User: The target is acylphosphatase from Chitiniphilus: MIARKLRIHGRVQGVGFRYSAWLEAKRLQVAGWVRNRRDGSVELYLLGEADAVAQLEDWAHRGPNAAYVENVEAEDSDIEDCAGFAERPTV

The starting nanobody, numbered sequentially, is: QVQLVESGGALVQPGGSLRLSCAASGFTSSDLYYRWYRQAPGKEREWVAGMLARYGYPSYEDSVKGRFTISRDDARNTVYLQMNSLKPEDTAVYYCNVNSRRNYWGQGTQVTVSS

Here is the predicted structure of the unmutated complex.
């Protein structure tokens, strides 16, 4: 189990990014959450097996077809208590 | 300062092989995403392959799966694209790209596949 946090910049809000991330997380059995940030970025917290997290992190550099990902900032994170994958309110 | 230098582009016959190199310097993070893009005349630049440096995890565009392989040599700070079974539709300028806190692009190397 590893935890990763991503900040995704570009044309990434209003393009189905959060929903697509949820679908990918469900398929890969990755827990965590996704939210929009008021600066226009998308924030992801990924918790799961290293191979599954790597696949979702790789997907995040492309996003859904309508998205244009310019940059992804990634870091190791502390393990949070997450029972699934959820969308969180914009902050 | 960050520098990306592509090399290895050439004229090859259909069915041939070619290895592109991207020498990357000036990066200090292991959280890099290496990418190869290509652009044919009159077309938009398209993603070809990527690799998460942290995991060594490769990914490929569908039309190149099984023919192209992205790899890296950490000792030389170099990313490669091995291209096998080349087709005329692979003709393009190939660009190295690295994502860290921002995107960095190389100048491109020409690959031409023709009889």

All structures and binding outcomes here are computed, not measured.

True or false: G56N+N103Q weakens predicted binding.

Expert: False, predicted binding strengthens, and this becomes the incumbent. Binder position 56 in CDR2 makes no steady contact either way, while Gln103 in CDR3 keeps the hydrogen bond to the target's Glu70 backbone. Elsewhere, binder Tyr55, Tyr57 and Asn99 gain packing, and Ser59 loses its bond to target Arg62. The packing may explain the gain, but neither substitution can be credited alone.

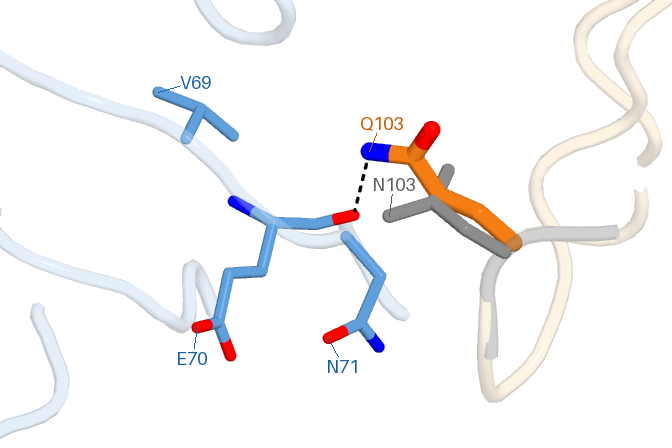
N103Q, old side chain gray and new orange, beside target Val69, Glu70 and Asn71 in blue. These views use one predicted model apiece and draw its polar contacts as dashes; a bond that most other predictions lack is treated as absent in the text.

User: My colleague thinks R54K+P58T binds more poorly than the incumbent. Does it?

Expert: No, predicted binding is comparable, so the incumbent stays. In CDR2, lysine preserves the positive charge of binder Arg54 and its salt bridge to target Asp76. Neither proline nor threonine at binder position 58 makes steady contact.

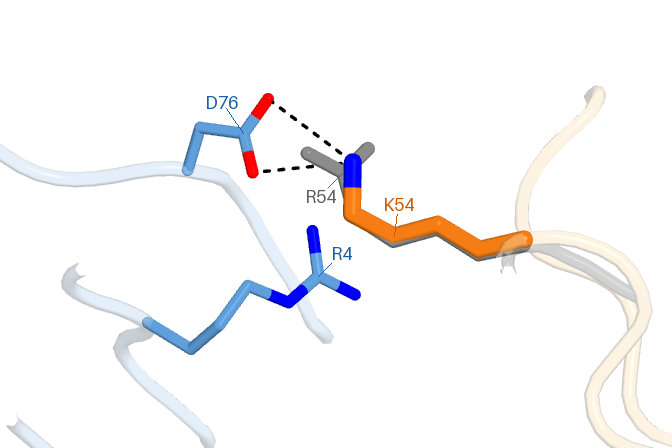
R54K with target Arg4 and Asp76.

User: Tag R54N+S100T as better, worse or a tie.

Expert: Worse by far in the prediction, with no reliable pose. Binder Ser100 in CDR3 only grazes target Asn71 and Val72, whereas Arg54 pairs with target Asp76. Losing that charge is the likelier cause, though the two are not separated.

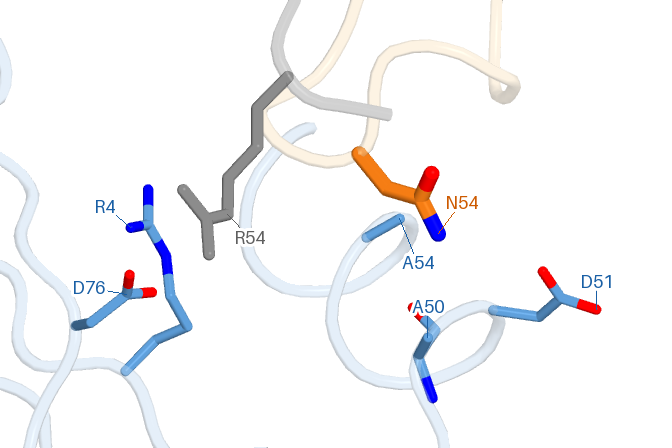
R54N laid onto the incumbent's pose, near target Arg4 and Asp76.

User: Does D31F+Y57F make the binder stickier?

Expert: No, it is predicted to be far less sticky, and its placement is uncertain. Binder Asp31 in CDR1 forms a salt bridge with target Arg4, which phenylalanine cannot do. Y57F keeps the ring that lies against the target helix, so it seems the milder change.

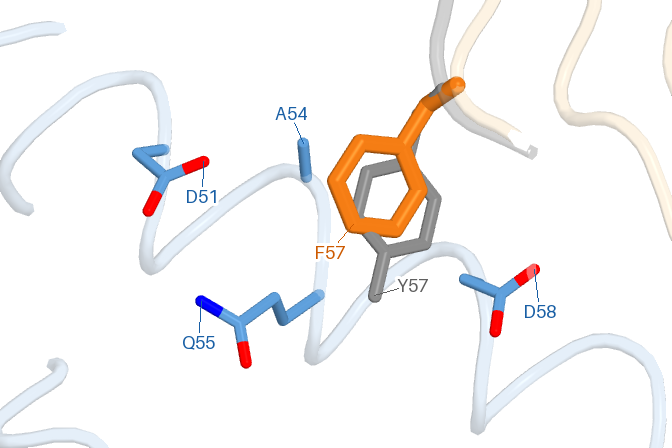
Y57F with target Ala54, Gln55 and Asp58.

User: True or false: Y33H+Y55L weakens binding.

Expert: True, predicted binding falls sharply, with no convincing complex. Binder Tyr33 in CDR1 hydrogen-bonds to target Asp58 and Arg62, and binder Tyr55 in CDR2 covers target Ile2, Ala54 and Glu57. The smaller replacements may fall short at either site.

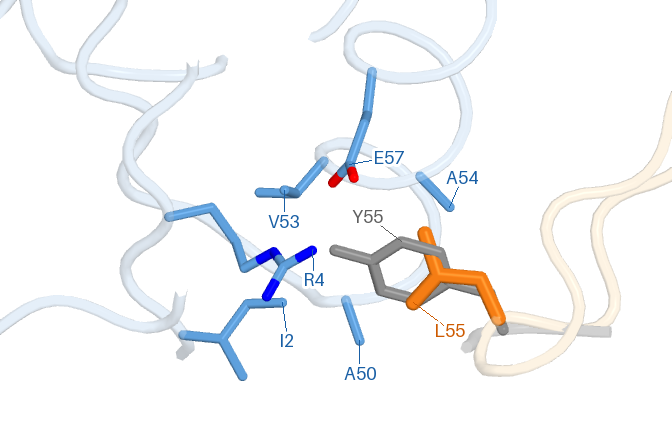
Y55L laid onto the incumbent's pose, near target Ile2, Ala54 and Glu57.

User: Is my colleague right that D31N+N56G binds more poorly?

Expert: Yes, much more poorly by prediction, and no dependable pose emerges. Binder Gly56 merely restores the starting residue, so suspicion falls on Asn31, which has aspartate's shape but no charge to pair with target Arg4.

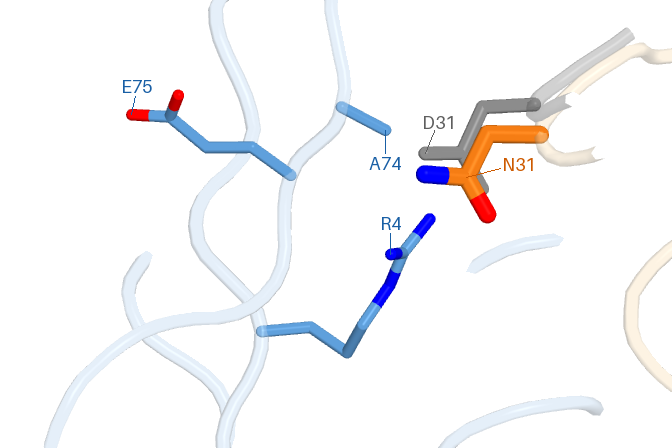
D31N with target Arg4, Ala74 and Glu75.

User: Is Y55F+S59I better, worse or a tie?

Expert: Much worse, as modelled. Binder Phe55 still rests on target Ile2 and Ala54 but gives up hydrogen bonds to Arg4 and Glu57. In CDR2, binder Ile59 replaces a hydrogen bond to target Asp58 with nonpolar contact, a poor match for a carboxylate. Binder Tyr33 also loses its bond to target Arg62. Either substitution could be responsible.

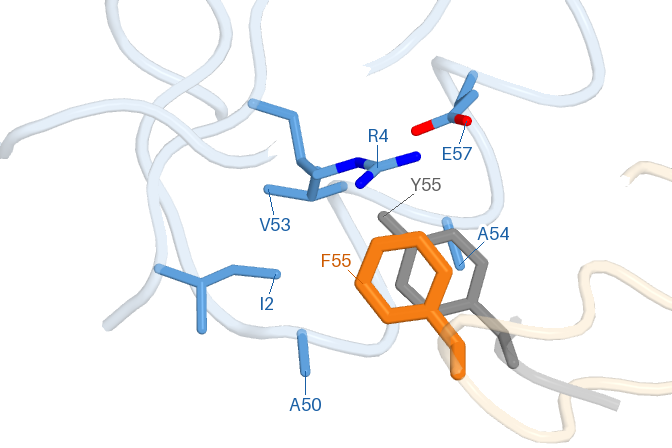
Y55F with target Ile2, Arg4, Ala54 and Glu57.

User: Is R54Y+N99V stickier?

Expert: No, predicted binding is far weaker. Binder Tyr54 reaches target Asp76 with a hydrogen bond instead of a salt bridge. In CDR3, binder Val99 still touches target His61 and Asn71, but cannot make asparagine's bond to the Val72 backbone. Both polar losses plausibly hurt.

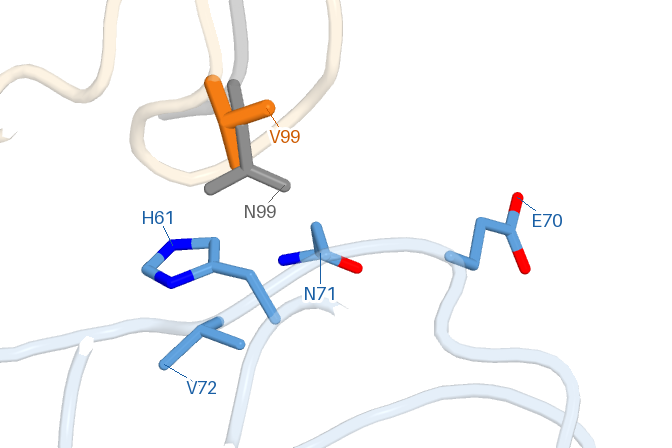
N99V with target His61, Asn71 and Val72.

User: True or false: Y33I+Y55S weakens binding.

Expert: True, the predicted loss is large, and the binder finds no trustworthy pose. Isoleucine cannot make binder Tyr33's bonds to target Asp58 and Arg62, and serine is probably too small to cover target Ile2 and Ala54.

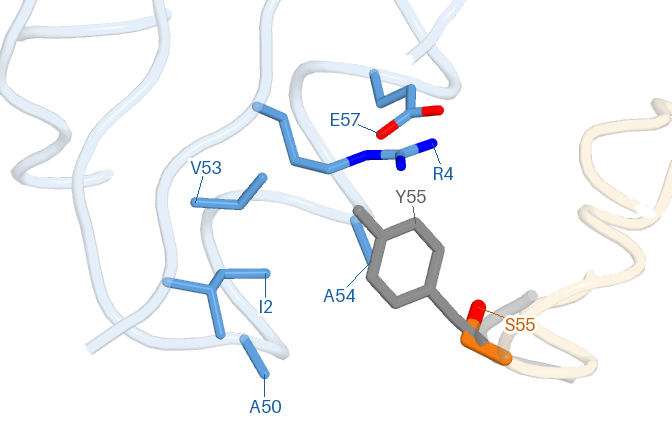
Y55S laid onto the incumbent's pose, near target Ile2, Arg4 and Ala54.

User: My colleague expects Y55F+Y57F to bind more poorly. Is that so?

Expert: No, it is predicted to bind more strongly and becomes the incumbent. Binder Phe55 sits against target Ile2, Arg4 and Ala54, without tyrosine's bonds to Arg4 and Glu57. Binder Phe57 keeps its contacts with target Ala54, Gln55 and Asp58. The rings seem to matter more than the hydroxyls, which may be costly to strip of water. This also points to S59I and D31F as the likelier causes of the earlier losses involving these substitutions.

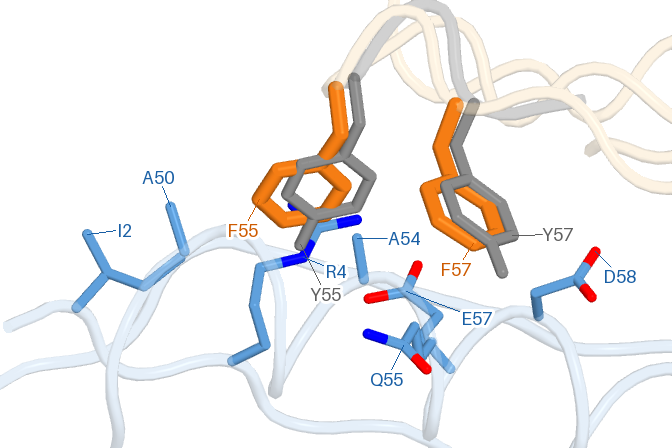
Y55F+Y57F with target Ile2, Arg4, Ala54, Gln55 and Asp58.

User: How would you tag Y33L+S59I: better, worse or tie?

Expert: Far worse, with no well-defined complex predicted. Binder Tyr33 and Ser59 both hydrogen-bond to target Asp58, and two hydrocarbon side chains would leave that carboxylate without either partner.

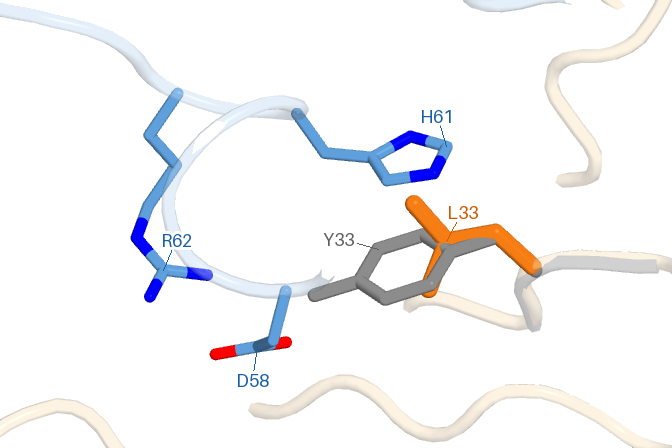
Y33L laid onto the incumbent's pose, near target Asp58, His61 and Arg62.

User: Does R54K+F55Y make it stickier?

Expert: No, it is modelled as less sticky. Binder Lys54 keeps the salt bridge to target Asp76, and Tyr55 regains its bonds to target Arg4 and Glu57. Since R54K was tolerated earlier, the restored hydroxyl is the likelier cost, despite those bonds.

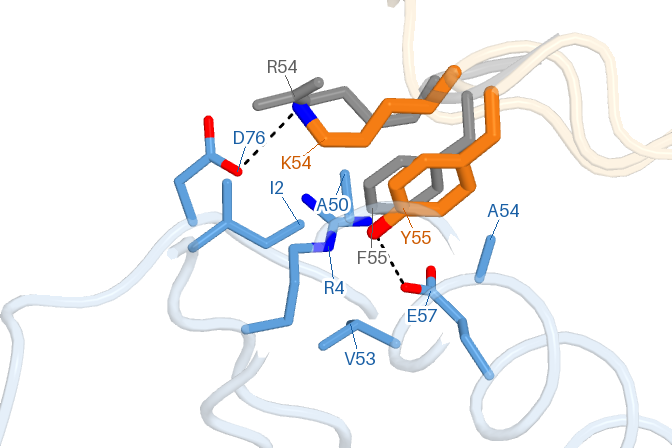
R54K+F55Y with target Ile2, Arg4, Glu57 and Asp76.

User: True or false: F55W+N99R weakens binding.

Expert: True, expected binding drops steeply and the pose becomes unreliable. Tryptophan may crowd binder Phe55's site by target Ile2 and Ala54. Arginine may be too long to replace binder Asn99, which now bonds to both target His61 and the Val72 backbone.

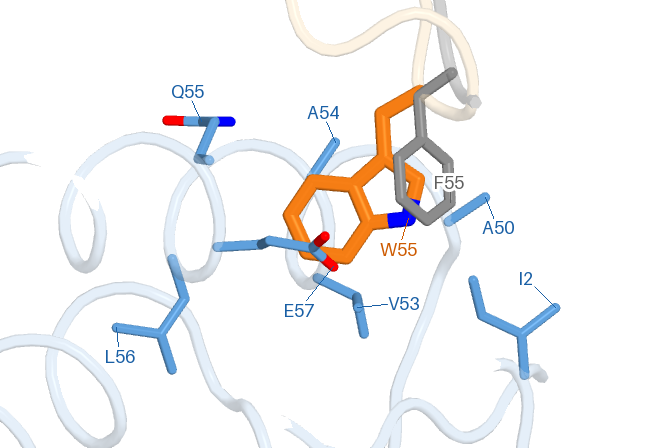
F55W laid onto the incumbent's pose, near target Ile2, Ala54 and Glu57.

User: Does D31V+R101N bind more poorly, as my colleague believes?

Expert: Yes, far more poorly in the prediction, which yields no credible placement. Binder Arg101 in CDR3 bonds to target Asn71 through its backbone, which asparagine could also do. Binder Val31 cannot form the salt bridge to target Arg4, again making that loss the main suspect.

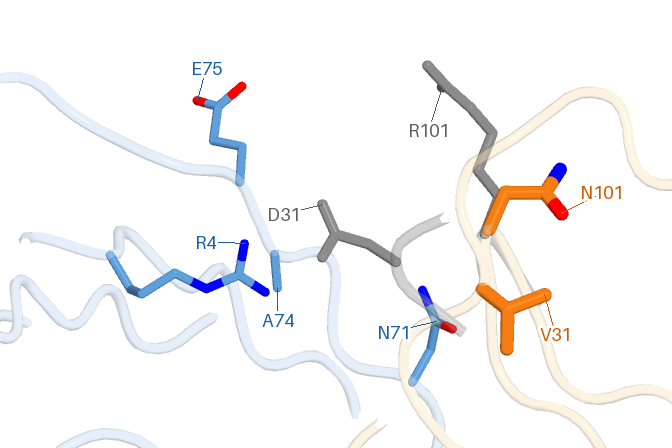
D31V+R101N laid onto the incumbent's pose, near target Arg4 and Asn71.

User: Better, worse or tie for F55I+F57Y?

Expert: Worse, by a wide predicted margin. Binder Ile55 touches only target Ala54, losing Ile2 and Arg4, while binder Tyr57 loses target Ala54. Binder Arg54 also switches its salt bridge from target Asp76 to Glu57. A branched side chain apparently covers this patch less well than a flat ring, though F57Y may contribute.

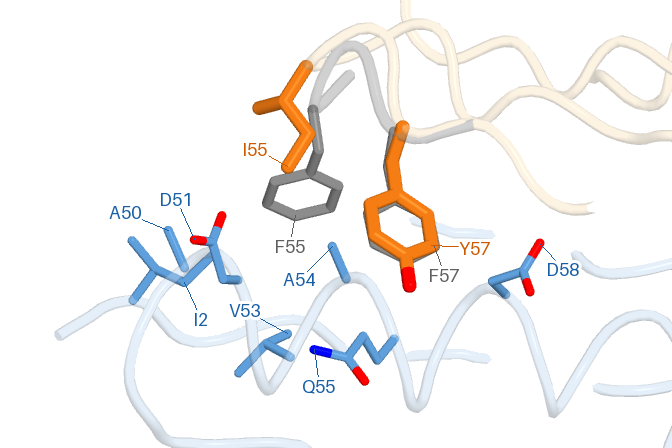
F55I+F57Y with target Ile2, Ala54, Gln55 and Asp58.

User: Is the binder stickier with L52I+N99Q?

Expert: No, its computed binding is much weaker. In CDR2, binder Ile52 keeps leucine's contacts with target Glu57 and Asp58 but loses Ala54. Binder Gln99 keeps the bond to the target's Val72 backbone but loses His61. Both sites may need an exact shape, as the chemistry barely changes.

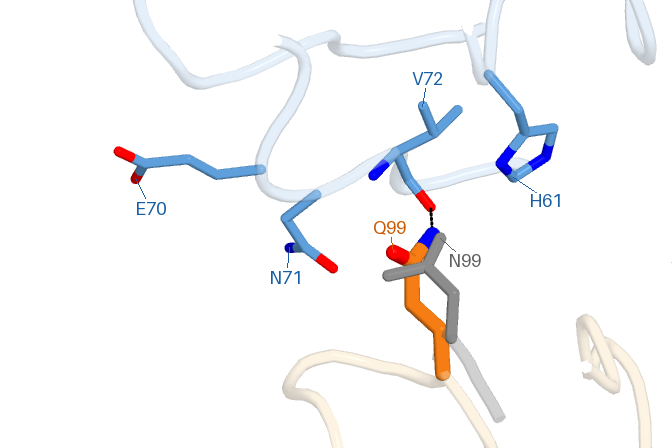
N99Q with target His61, Asn71 and Val72.

User: True or false: Y33F+S100F weakens binding.

Expert: True, predicted binding is far weaker, with no settled pose. Binder Phe33 lacks the hydroxyl that bonds to target Asp58 and Arg62. A bulky ring replacing binder Ser100 could also disturb CDR3, so the cause is uncertain.

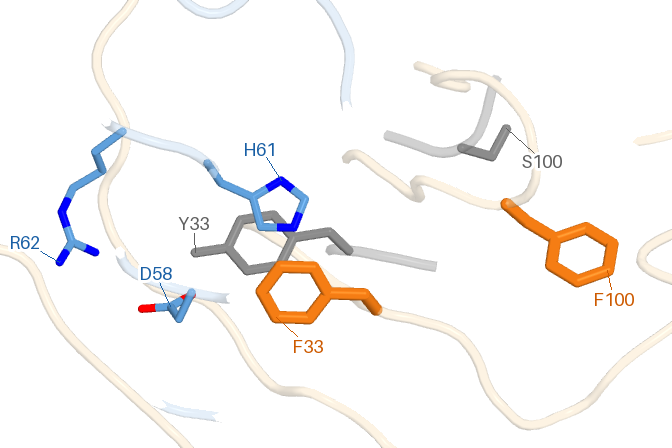
Y33F+S100F with target Asp58, His61 and Arg62.

User: My colleague says F55Y+S100K binds more poorly. Do you agree?

Expert: Yes, predicted binding is weaker. Binder Lys100 only brushes target Asn71, while Tyr55 again bonds to target Arg4 and Glu57. This second loss with F55Y suggests that phenylalanine suits the site better, though the contacts alone do not explain why.

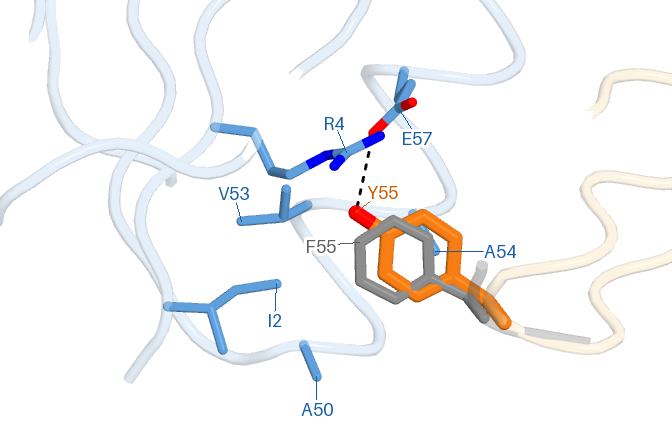
F55Y with target Ile2, Arg4, Ala54 and Glu57.

User: Which design is best overall, and what does this target want?

Expert: The best carries Y55F+G56N+Y57F+N103Q, has a confidently modelled interface and is predicted to bind far better than the start: QVQLVESGGALVQPGGSLRLSCAASGFTSSDLYYRWYRQAPGKEREWVAGMLARFNFPSYEDSVKGRFTISRDDARNTVYLQMNSLKPEDTAVYYCNVNSRRQYWGQGTQVTVSS

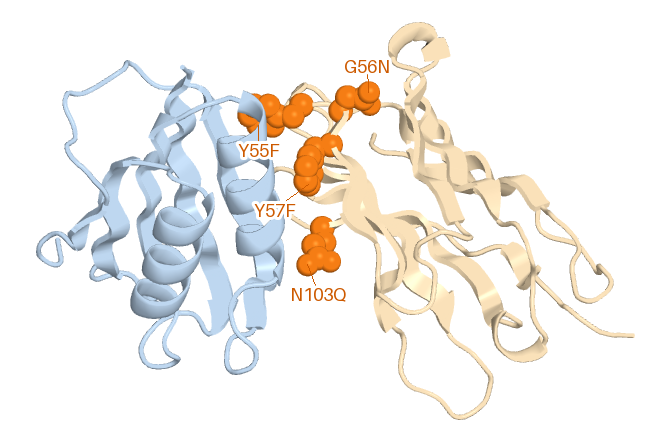
The final complex, target pale blue and binder pale orange, with side chains changed from the start as orange spheres.

The predictions favor nonpolar packing around the target's Ala54, supplied by binder Leu52, Phe55 and Phe57. They favor opposite charges at the target's strands: binder Asp31 for target Arg4, and arginine or lysine at binder position 54 for target Asp76. The charged helix residues appear to want hydroxyls, with binder Tyr33 and Ser59 bonding to target Asp58, and Tyr33 also to Arg62, against which framework Trp47 rests. In CDR3, binder Asn99 links target His61 and Val72, while Arg101 and Gln103 hold target Asn71 and Glu70.

Because substitutions come in pairs, individual preferences remain inferences. The predictions argue against removing the binder's charges at 31 and 54 or its hydroxyls at 33 and 59, replacing Asn99, or putting a smaller or much bulkier side chain in place of Phe55.